A nanobody against immunity protein 7

A phenylalanine on one of the target's strands is the landmark of this site, set among a valine, two tyrosines and many acidic side chains. The target is immunity protein 7 of a polymorphic toxin system from Thermomonosporaceae, possibly a single domain of it, and the binder is a 113-residue nanobody. All structures here are computed, and all outcomes are judged from those modelled interfaces rather than measured.

Target: MAEWALRAETAAGRSYDAPNEALLLRLLGELGPGNQFLVVDRLDAPNDQHYMQIYRELDGTYTIEYRTGAADQHFETGAADLRQTFTVLTGWATGSPDWREGHDWRQWPVP

Starting nanobody: DVQLQASGGGSVQAGGSLRLSCVASQNLDRFRPMGWYRQVPGSQRERVALIFSRHLEYAGSVEGRFTISRDNAKNSIYLQMNNLKPEDSAVYYCRASASSDYWGQGTQVTVSS

In silico complex, binder last:
């Protein structure tokens, strides 16, 4: 039944196994000065290069990045508020086919 | 199997400088976050400096004096410590995180007045 083999970690150093949507929303809501990022890893993936990370910028906007297997498969977008960020994160976490829609994703340059 | 090798600690008088190095056995682009922590006996490890994606973060007590940096070609992160104070004396540990945490073995920094 556990479709999500996920682990969340925050800048404050707290780690959470198998976070549900309510917890993800709470963790996103707690981002701010002193605790500015959240990383969610897919533990059931073939390697540890499958994750989404979110950074709350000092201006209150969000930077969302995801990686699908390797450093050259790393993508970034901005989000204006918590609701947009939460929709992207939960869509990615549940494998929604449309989770990328509505955002301009930029692929990072080759490392 | 990830190995982190920390080095560069030593003894220095207050006002001096040291540069810590941490060499990873794998490409640094695998990890987020990466950084330096320090610990004095009897206290918890405290975060000193951190690299997360394109962001650098510092503890308030070291901001303006310490600089974290990375060199991907050498699989290394560094901590340049300037204007050292006795309260900076500690064992410094590097950390690199992916789905698991990896820690270096520590390097002692001792600042005498």
């Amino acid at each position: 039944m556990a479709e999500w083999a996920l682990r969340a970690e925050t800048a404050a150093g707290r780690s959470y196994d198998a976070p549900n949507e309510a917890l993800l929303l709470r963790l996103l809501g707690e981002l701010g000065p002193g605790n500015q990022f959240l990383v969610v890893d897919r533990l059931d993936a073939p390697n540890d290069q499958h994750y989404m990370q979110i950074y709350r910028e000092l201006d209150g906007t969000y930077t969302i990045e995801y990686r699908t297997g390797a450093a050259d498969q790393h993508f970034e977008t901005g989000a204006a508020d918590l609701r947009q960020t939460f929709t992207v994160l939960t869509g990615w976490a549940t494998g929604s086919p449309d989770w990328r829609e509505g955002h301009d994703w930029r692929q990072w340059p080759v490392p | 199997d990830v190995q982190l090798q920390a080095s560069g600690g030593g003894s220095v008088q207050a006002g001096g400088s040291l540069r810590l190095s941490c060499v990873a056995s794998q490409n640094l682009d695998r990890f987020r976050p990466m950084g330096w922590y320090r610990q004095v006996p009897g206290s918890q490890r405290e975060r000193v400096a951190l690299i997360f994606s394109r962001h650098l973060e510092y503890a308030g007590s070291v901001e303006g004096r310490f600089t974290i940096s990375r060199d991907n070609a050498k699989n290394s992160i560094y901590l340049q410590m300037n204007n050292l104070k006795p309260e900076d004396s500690a064992v410094y540990y590097c950390r690199a995180s992916a789905s698991s945490d990896y820690w270096g073995q520590g390097t002692q920094v001792t600042v005498s007045s």

Residues are numbered sequentially along each chain, not by an antibody scheme. Each candidate is made from the best design so far and compared with it, and mutations always refer to the nanobody.

1. P33F changes a CDR1 proline that rests against that landmark, the target's Phe37. The result is a predicted gain, and the mutation is kept. The new ring lies against both Phe37 and Glu9 of the target, while the binder's Ala98 slips off target Asp48. A larger hydrophobic side chain probably covers this part of the surface more fully than proline can.

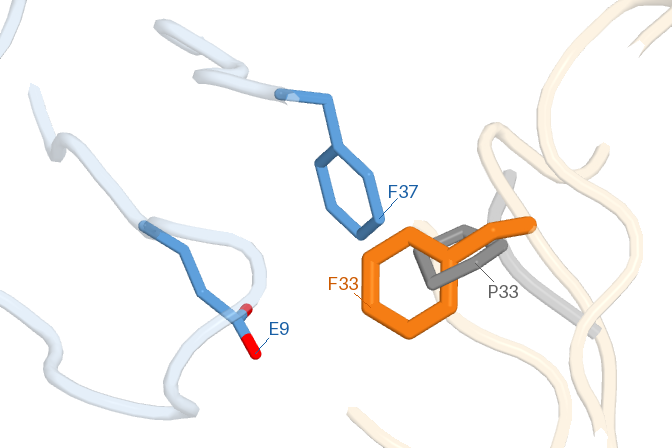
P33F beside target Glu9 and Phe37, with the old side chain in gray, the new one in orange and target residues in blue. In every panel, a dashed line is a polar contact in that particular model; a bond that most other predictions lack is treated as absent in the text.

2. S99P replaces a CDR3 serine whose backbone hydrogen-bonds to the target's Arg7. Predicted affinity holds steady, and serine stays. The proline gives up that bond and leans on target Asp41 instead, apparently an even trade.

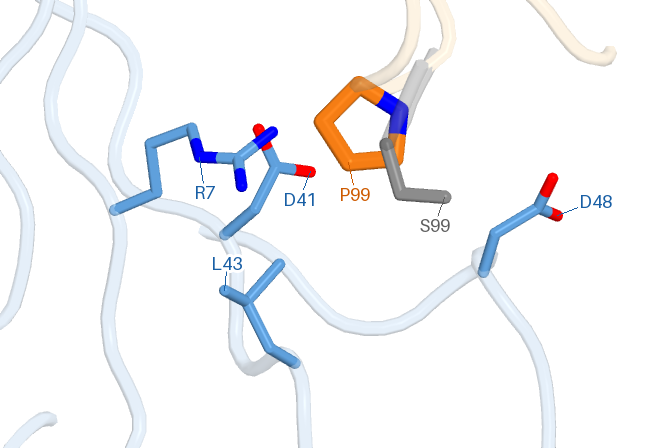
S99P with target Arg7, Asp41, Leu43 and Asp48.

3. H55I alters a CDR2 histidine that lies against the target's Tyr55 and hydrogen-bonds to the target's Glu57. Predicted affinity falls sharply, and the candidate is dropped. Isoleucine touches target Gln36 and Tyr55 but has no polar group to offer the glutamate. Its neighbours shift too, with the binder's own Glu57 swapping its bond to target Tyr55 for one to the Gln36 backbone. The new contacts seem a poor substitute for the original polar network.

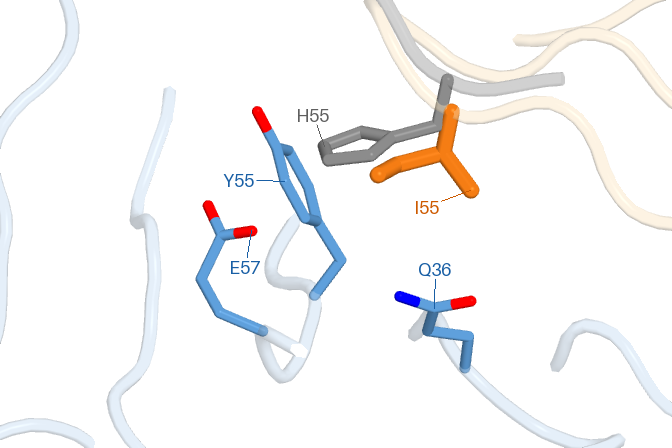
H55I with target Gln36, Tyr55 and Glu57.

4. S53K lengthens a CDR2 serine that hydrogen-bonds to the target's Glu65. This is expected to hurt, so it is not kept. Rather than pairing with the glutamate, the lysine reaches target His74 and Trp108 and brings its positive charge close to target Arg67. The binder's Phe52 also loses touch with target Val39. Repulsion and the missing hydrogen bond could both contribute: even a largely acidic site has basic spots.

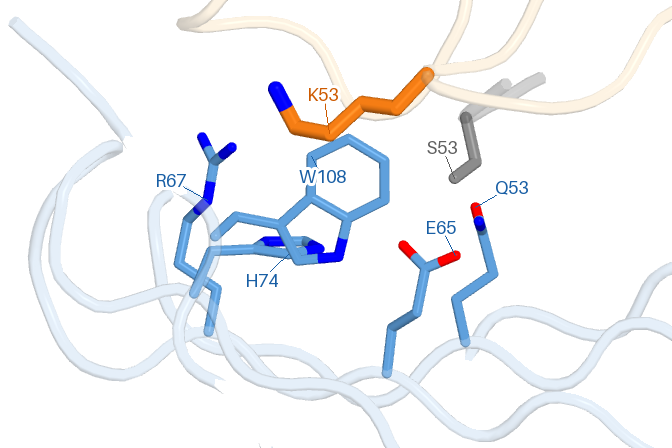
S53K with target Gln53, Glu65, Arg67, His74 and Trp108.

5. A98P replaces a CDR3 alanine that only grazes the target's Arg7, Asp41 and Asp48. A predicted loss follows, and alanine remains. Proline settles against Asp48, but the binder's Phe33 comes away from target Phe37. Constraining the loop here may disturb a more useful contact elsewhere.

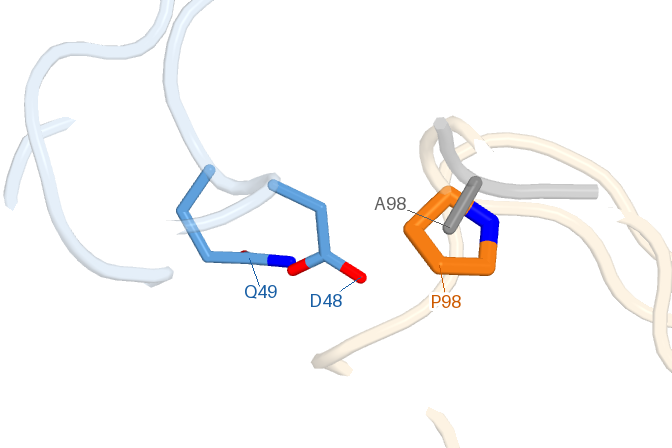
A98P with target Asp48 and Gln49.

6. F52M and S53D come together in CDR2, where Phe52 covers the target's Phe37, Val39, Gln53 and Tyr55, and Ser53 bonds to target Glu65. Predicted affinity falls, and neither is kept. Methionine misses Val39, while aspartate touches target Trp108 and makes no bond to Glu65, an unlikely partner for another acid. The binder's Glu57 also loses its bond to target Tyr55. Either mutation could be responsible.

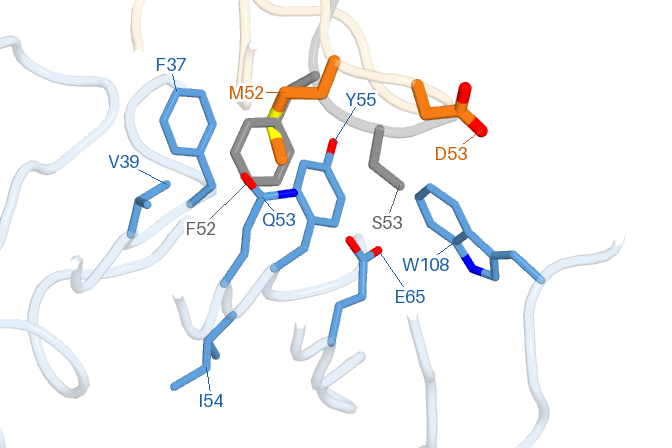
F52M and S53D with target residues including Phe37, Val39, Gln53, Tyr55, Glu65 and Trp108.

7. R54H and E57G change two charged CDR2 residues. Arg54 forms a salt bridge with the target's Glu76, and the binder's Glu57 both touches and hydrogen-bonds to target Tyr55. The predicted loss is large, and the pair is discarded. Histidine lies against target Trp108 without the salt bridge, and glycine makes no lasting contact. Removing two polar anchors at once is the likely cause, though their shares cannot be separated.

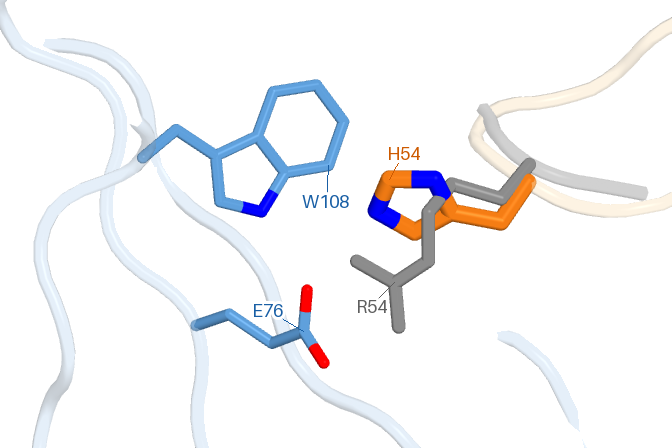
R54H with target Glu76 and Trp108.

8. H55Y returns to the histidine that meets the target's Tyr55 and Glu57. Predicted affinity is essentially unchanged, so histidine stays. The new tyrosine sits against both residues and preserves the hydrogen bond to the glutamate. Set beside isoleucine, this suggests that the position needs a ring able to donate a hydrogen bond, and that either ring will serve.

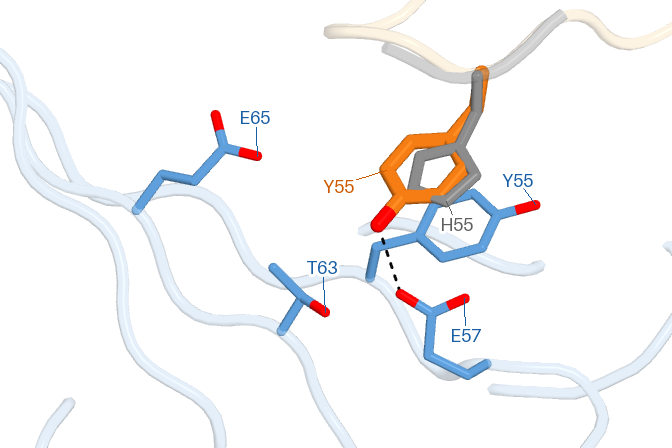
H55Y with target Tyr55, Glu57, Thr63 and Glu65.

9. S99R puts a long, basic side chain in place of the serine whose backbone bonds to target Arg7. Predicted affinity rises, and the mutation is carried forward alongside P33F. The arginine lies along the target's Leu43 and Asp48 and hydrogen-bonds to the backbone of target Arg42 and Leu43. It probably helps by reaching a loop that serine is too short to engage, though reach and charge have changed together.

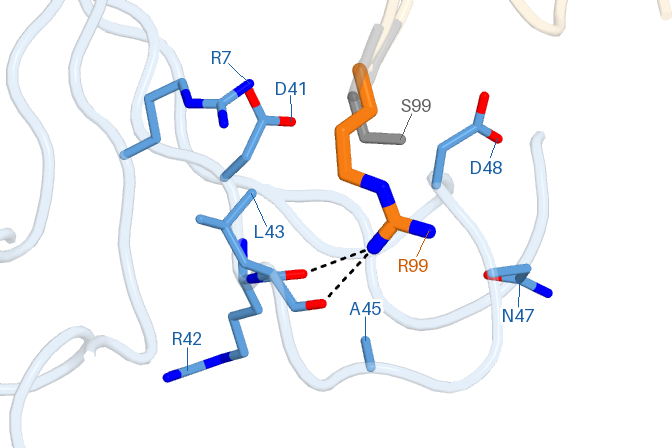
S99R with target residues including Arg7, Arg42, Leu43 and Asp48.

10. S100Q changes the next CDR3 residue, a serine with no persistent contact with the target. There is no appreciable predicted effect, and serine is retained. Glutamine finds no partner either, as fits a position outside the interface, although the binder's Arg99 picks up a bond to the backbone of target Ala45.

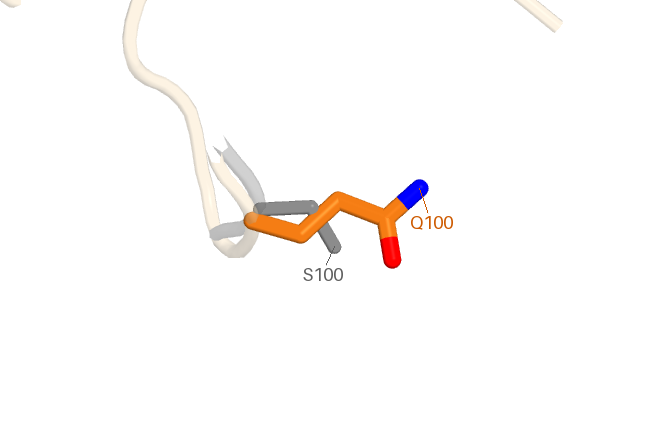
S100Q, with no target residue near enough to be drawn.

11. R99L exchanges the arginine that lies on target Leu43 and Asp48 and bonds to the backbone of Arg42 and Leu43. The two designs come out about level in predicted affinity, and arginine stays. Leucine makes none of those hydrogen bonds but nestles against the target's Asp41, Leu43 and Asp48. Positive charge therefore looks dispensable here. What arginine and leucine share, and serine and proline lack, is contact with Leu43 and Asp48.

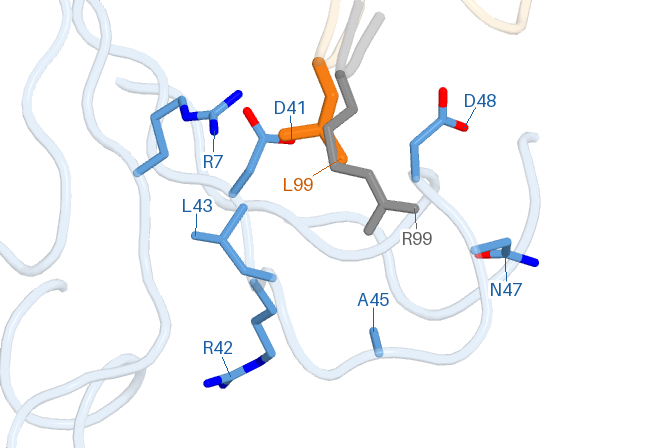
R99L with target residues including Asp41, Arg42, Leu43 and Asp48.

12. R95N removes a CDR3 arginine that forms a salt bridge with the target's Glu9. Predicted affinity hardly moves, and the mutation is not adopted. Asparagine has no stable contact with the target, so the bridge appears to add little. The binder's Asp101 also sits near Glu9, which may make this a mixed electrostatic setting, but the contacts do not settle the reason.

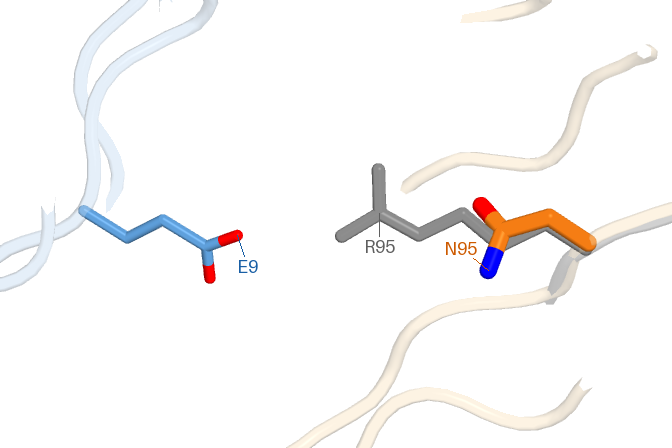
R95N with target Glu9.

13. F33I and L50M alter a CDR1 and a CDR2 residue that both rest on the target's Phe37. Together they are expected neither to help nor to hurt, and the best design so far stands. Isoleucine and methionine each keep the contact, and the binder's Ala98 touches target Asp48 again. Phe37 seems to accept several hydrophobic partners, although opposing effects of the two mutations could be cancelling.

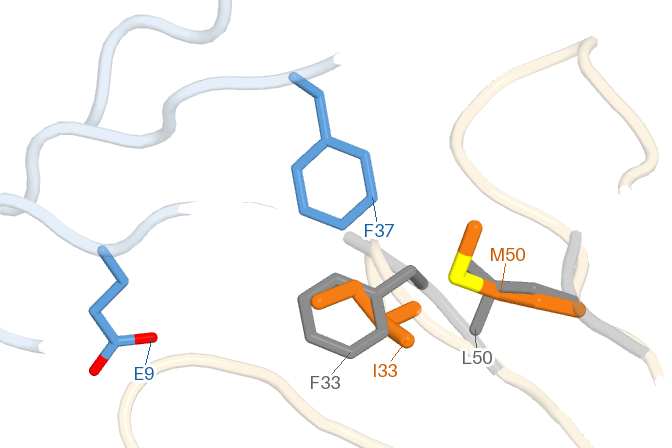
F33I and L50M with target Glu9 and Phe37.

14. F52W and S53R enlarge two CDR2 residues. Phe52 spans target Phe37, Val39, Gln53 and Tyr55, while Ser53 bonds to target Glu65 and by now touches Trp108. The pair brings a predicted loss and is set aside. Tryptophan misses Val39, and arginine leaves Glu65, lying on Trp108 and bonding to the backbone of target Pro109. Other contacts rearrange, including loss of the bond from binder Glu57 to target Tyr55. Neither mutation can be blamed alone, but all three candidates that replace Ser53 lose both the Glu65 bond and the Val39 contact, suggesting a closely fitted stretch.

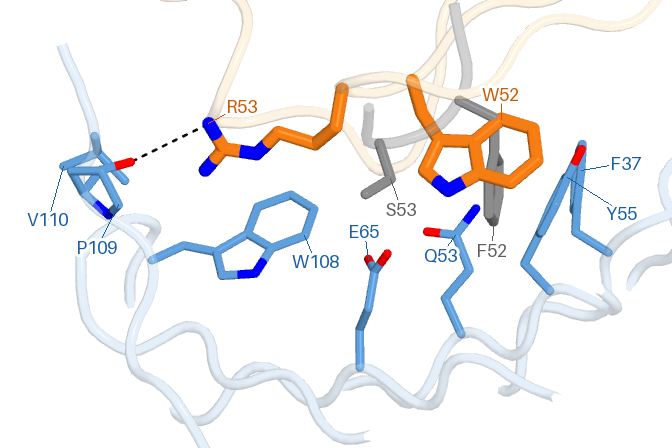
F52W and S53R with target residues including Phe37, Gln53, Tyr55, Glu65, Trp108 and Pro109.

15. A98Y places a large ring where alanine just brushes the target's Asp48. Predicted affinity drops, and alanine stays. Tyrosine presses on Asp48 and a few contacts appear elsewhere, but the binder's Arg30 loses its backbone bond to target Gln49, and Arg99 loses its bond to the target's Leu43 backbone. As with proline, closer contact at position 98 seems to come at the expense of other residues.

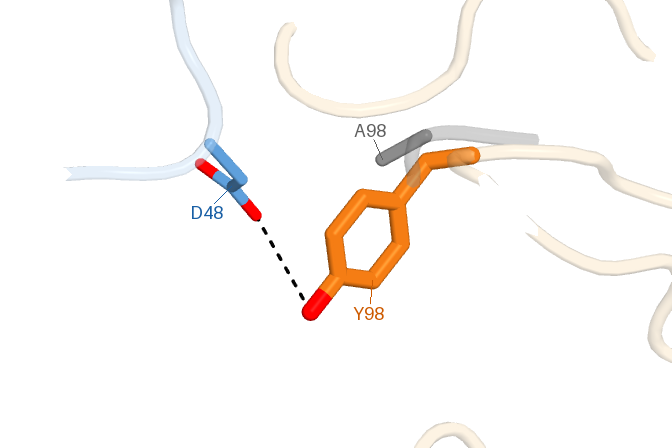
A98Y with target Asp48.

16. R30H and L50Y affect separate parts of the interface. Arg30 in CDR1 has a salt bridge to the target's Asp48 and a backbone bond to target Gln49, while Leu50 in CDR2 rests on target Phe37. The combination is expected to help, and both mutations are kept. Histidine retains the backbone bond, lies against Gln49 and hydrogen-bonds to both Asp48 and Gln49. Tyrosine presents a ring to Phe37, and the binder's Arg99 adds contact with target Asp41. The gain could come from the closer polar fit, the aromatic packing or both.

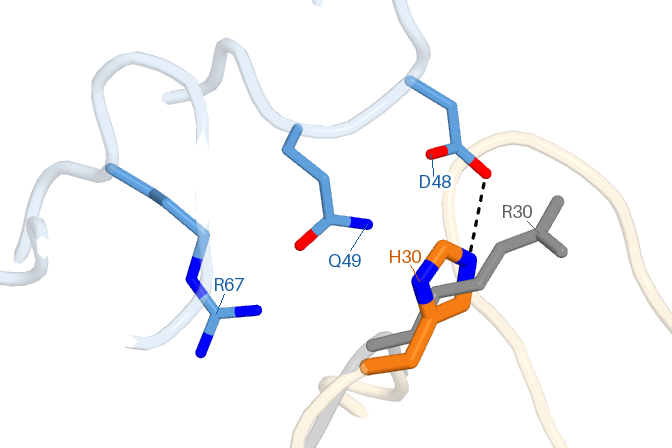
R30H with target Asp48, Gln49 and Arg67.

17. D29S changes a CDR1 aspartate whose backbone hydrogen-bonds to the target's Arg67. The predictions show no real difference, so aspartate remains. Serine keeps the bond and touches target Pro111. Because the interaction runs through the main chain, the side chain probably matters little.

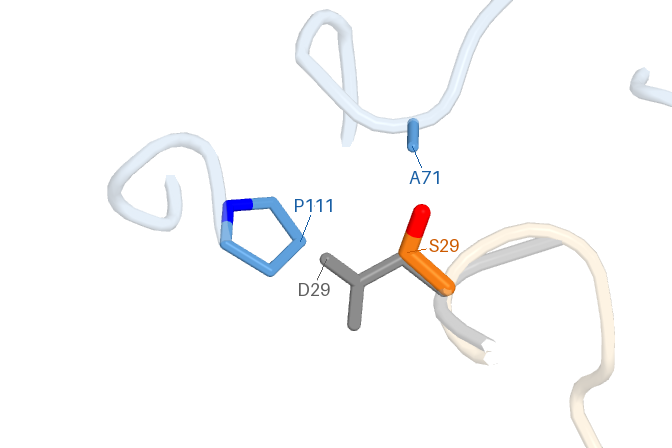
D29S with target Ala71 and Pro111.

18. R32H shortens a CDR1 arginine that lies across the target's Val39 and Tyr51 and forms a salt bridge with target Asp41. The outcome is a predicted loss, and arginine is retained. Histidine still touches Val39 and Tyr51, but the bridge is gone, and the binder's Ser53, His55 and Arg99 each lose a packing contact. New bonds from Arg99 to the backbone of target Ala45 and Asn47 do not make up for it. This position seems to need arginine's combination of length and charge.

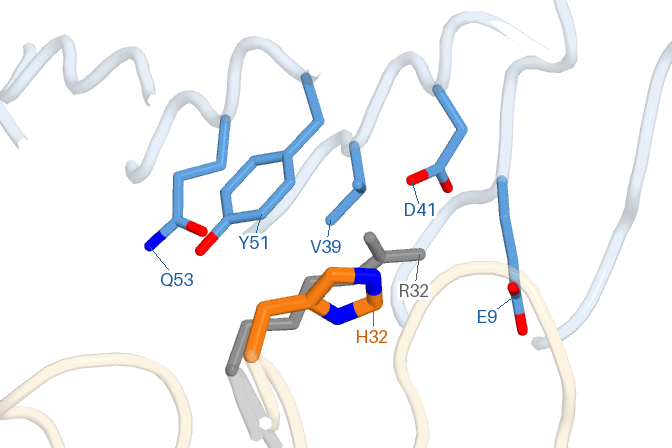
R32H with target Glu9, Val39, Asp41, Tyr51 and Gln53.

The best design overall is candidate 16, carrying R30H, P33F, L50Y and S99R. Its predicted affinity is far above that of the starting nanobody, and its interface is modelled with confidence.

Final nanobody: DVQLQASGGGSVQAGGSLRLSCVASQNLDHFRFMGWYRQVPGSQRERVAYIFSRHLEYAGSVEGRFTISRDNAKNSIYLQMNNLKPEDSAVYYCRASARSDYWGQGTQVTVSS

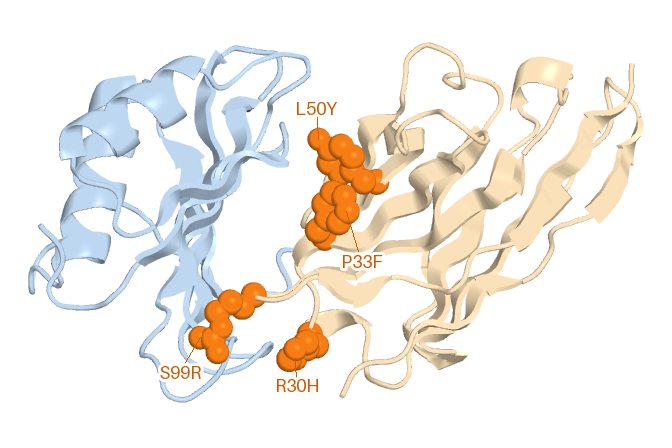
The final complex, with the target in pale blue, the binder in pale orange and side chains that differ from the start as orange spheres.

On this target, the predictions favor hydrophobic cover around Phe37, supplied by binder positions 33, 50 and 52. All three are aromatic in the best design. Isoleucine and methionine are tolerated together at 33 and 50, whereas phenylalanine is the only residue tried at 52 that also reaches target Val39. Position 99 does best with enough side chain to lie against target Leu43 and Asp48, whether arginine or leucine.

Around that core, the models favor well-placed polar partners for the target's acids: arginine at binder position 32 for Asp41, serine at 53 for Glu65, and histidine or tyrosine at 55 for Glu57. The binder's Arg54 and Glu57, which meet target Glu76 and Tyr55, are worth preserving, though they were tested only as a pair. His30 suits target Asp48 and Gln49, but its predicted benefit cannot be separated from that of Tyr50. Binder positions 29, 95 and 100 look more forgiving.

The predictions argue against a purely hydrophobic residue at 55, long or charged residues at 53, and proline or a bulky ring at 98. They also give no support to adding positive charge simply because the site is acidic, since its value depends on where the side chain lands.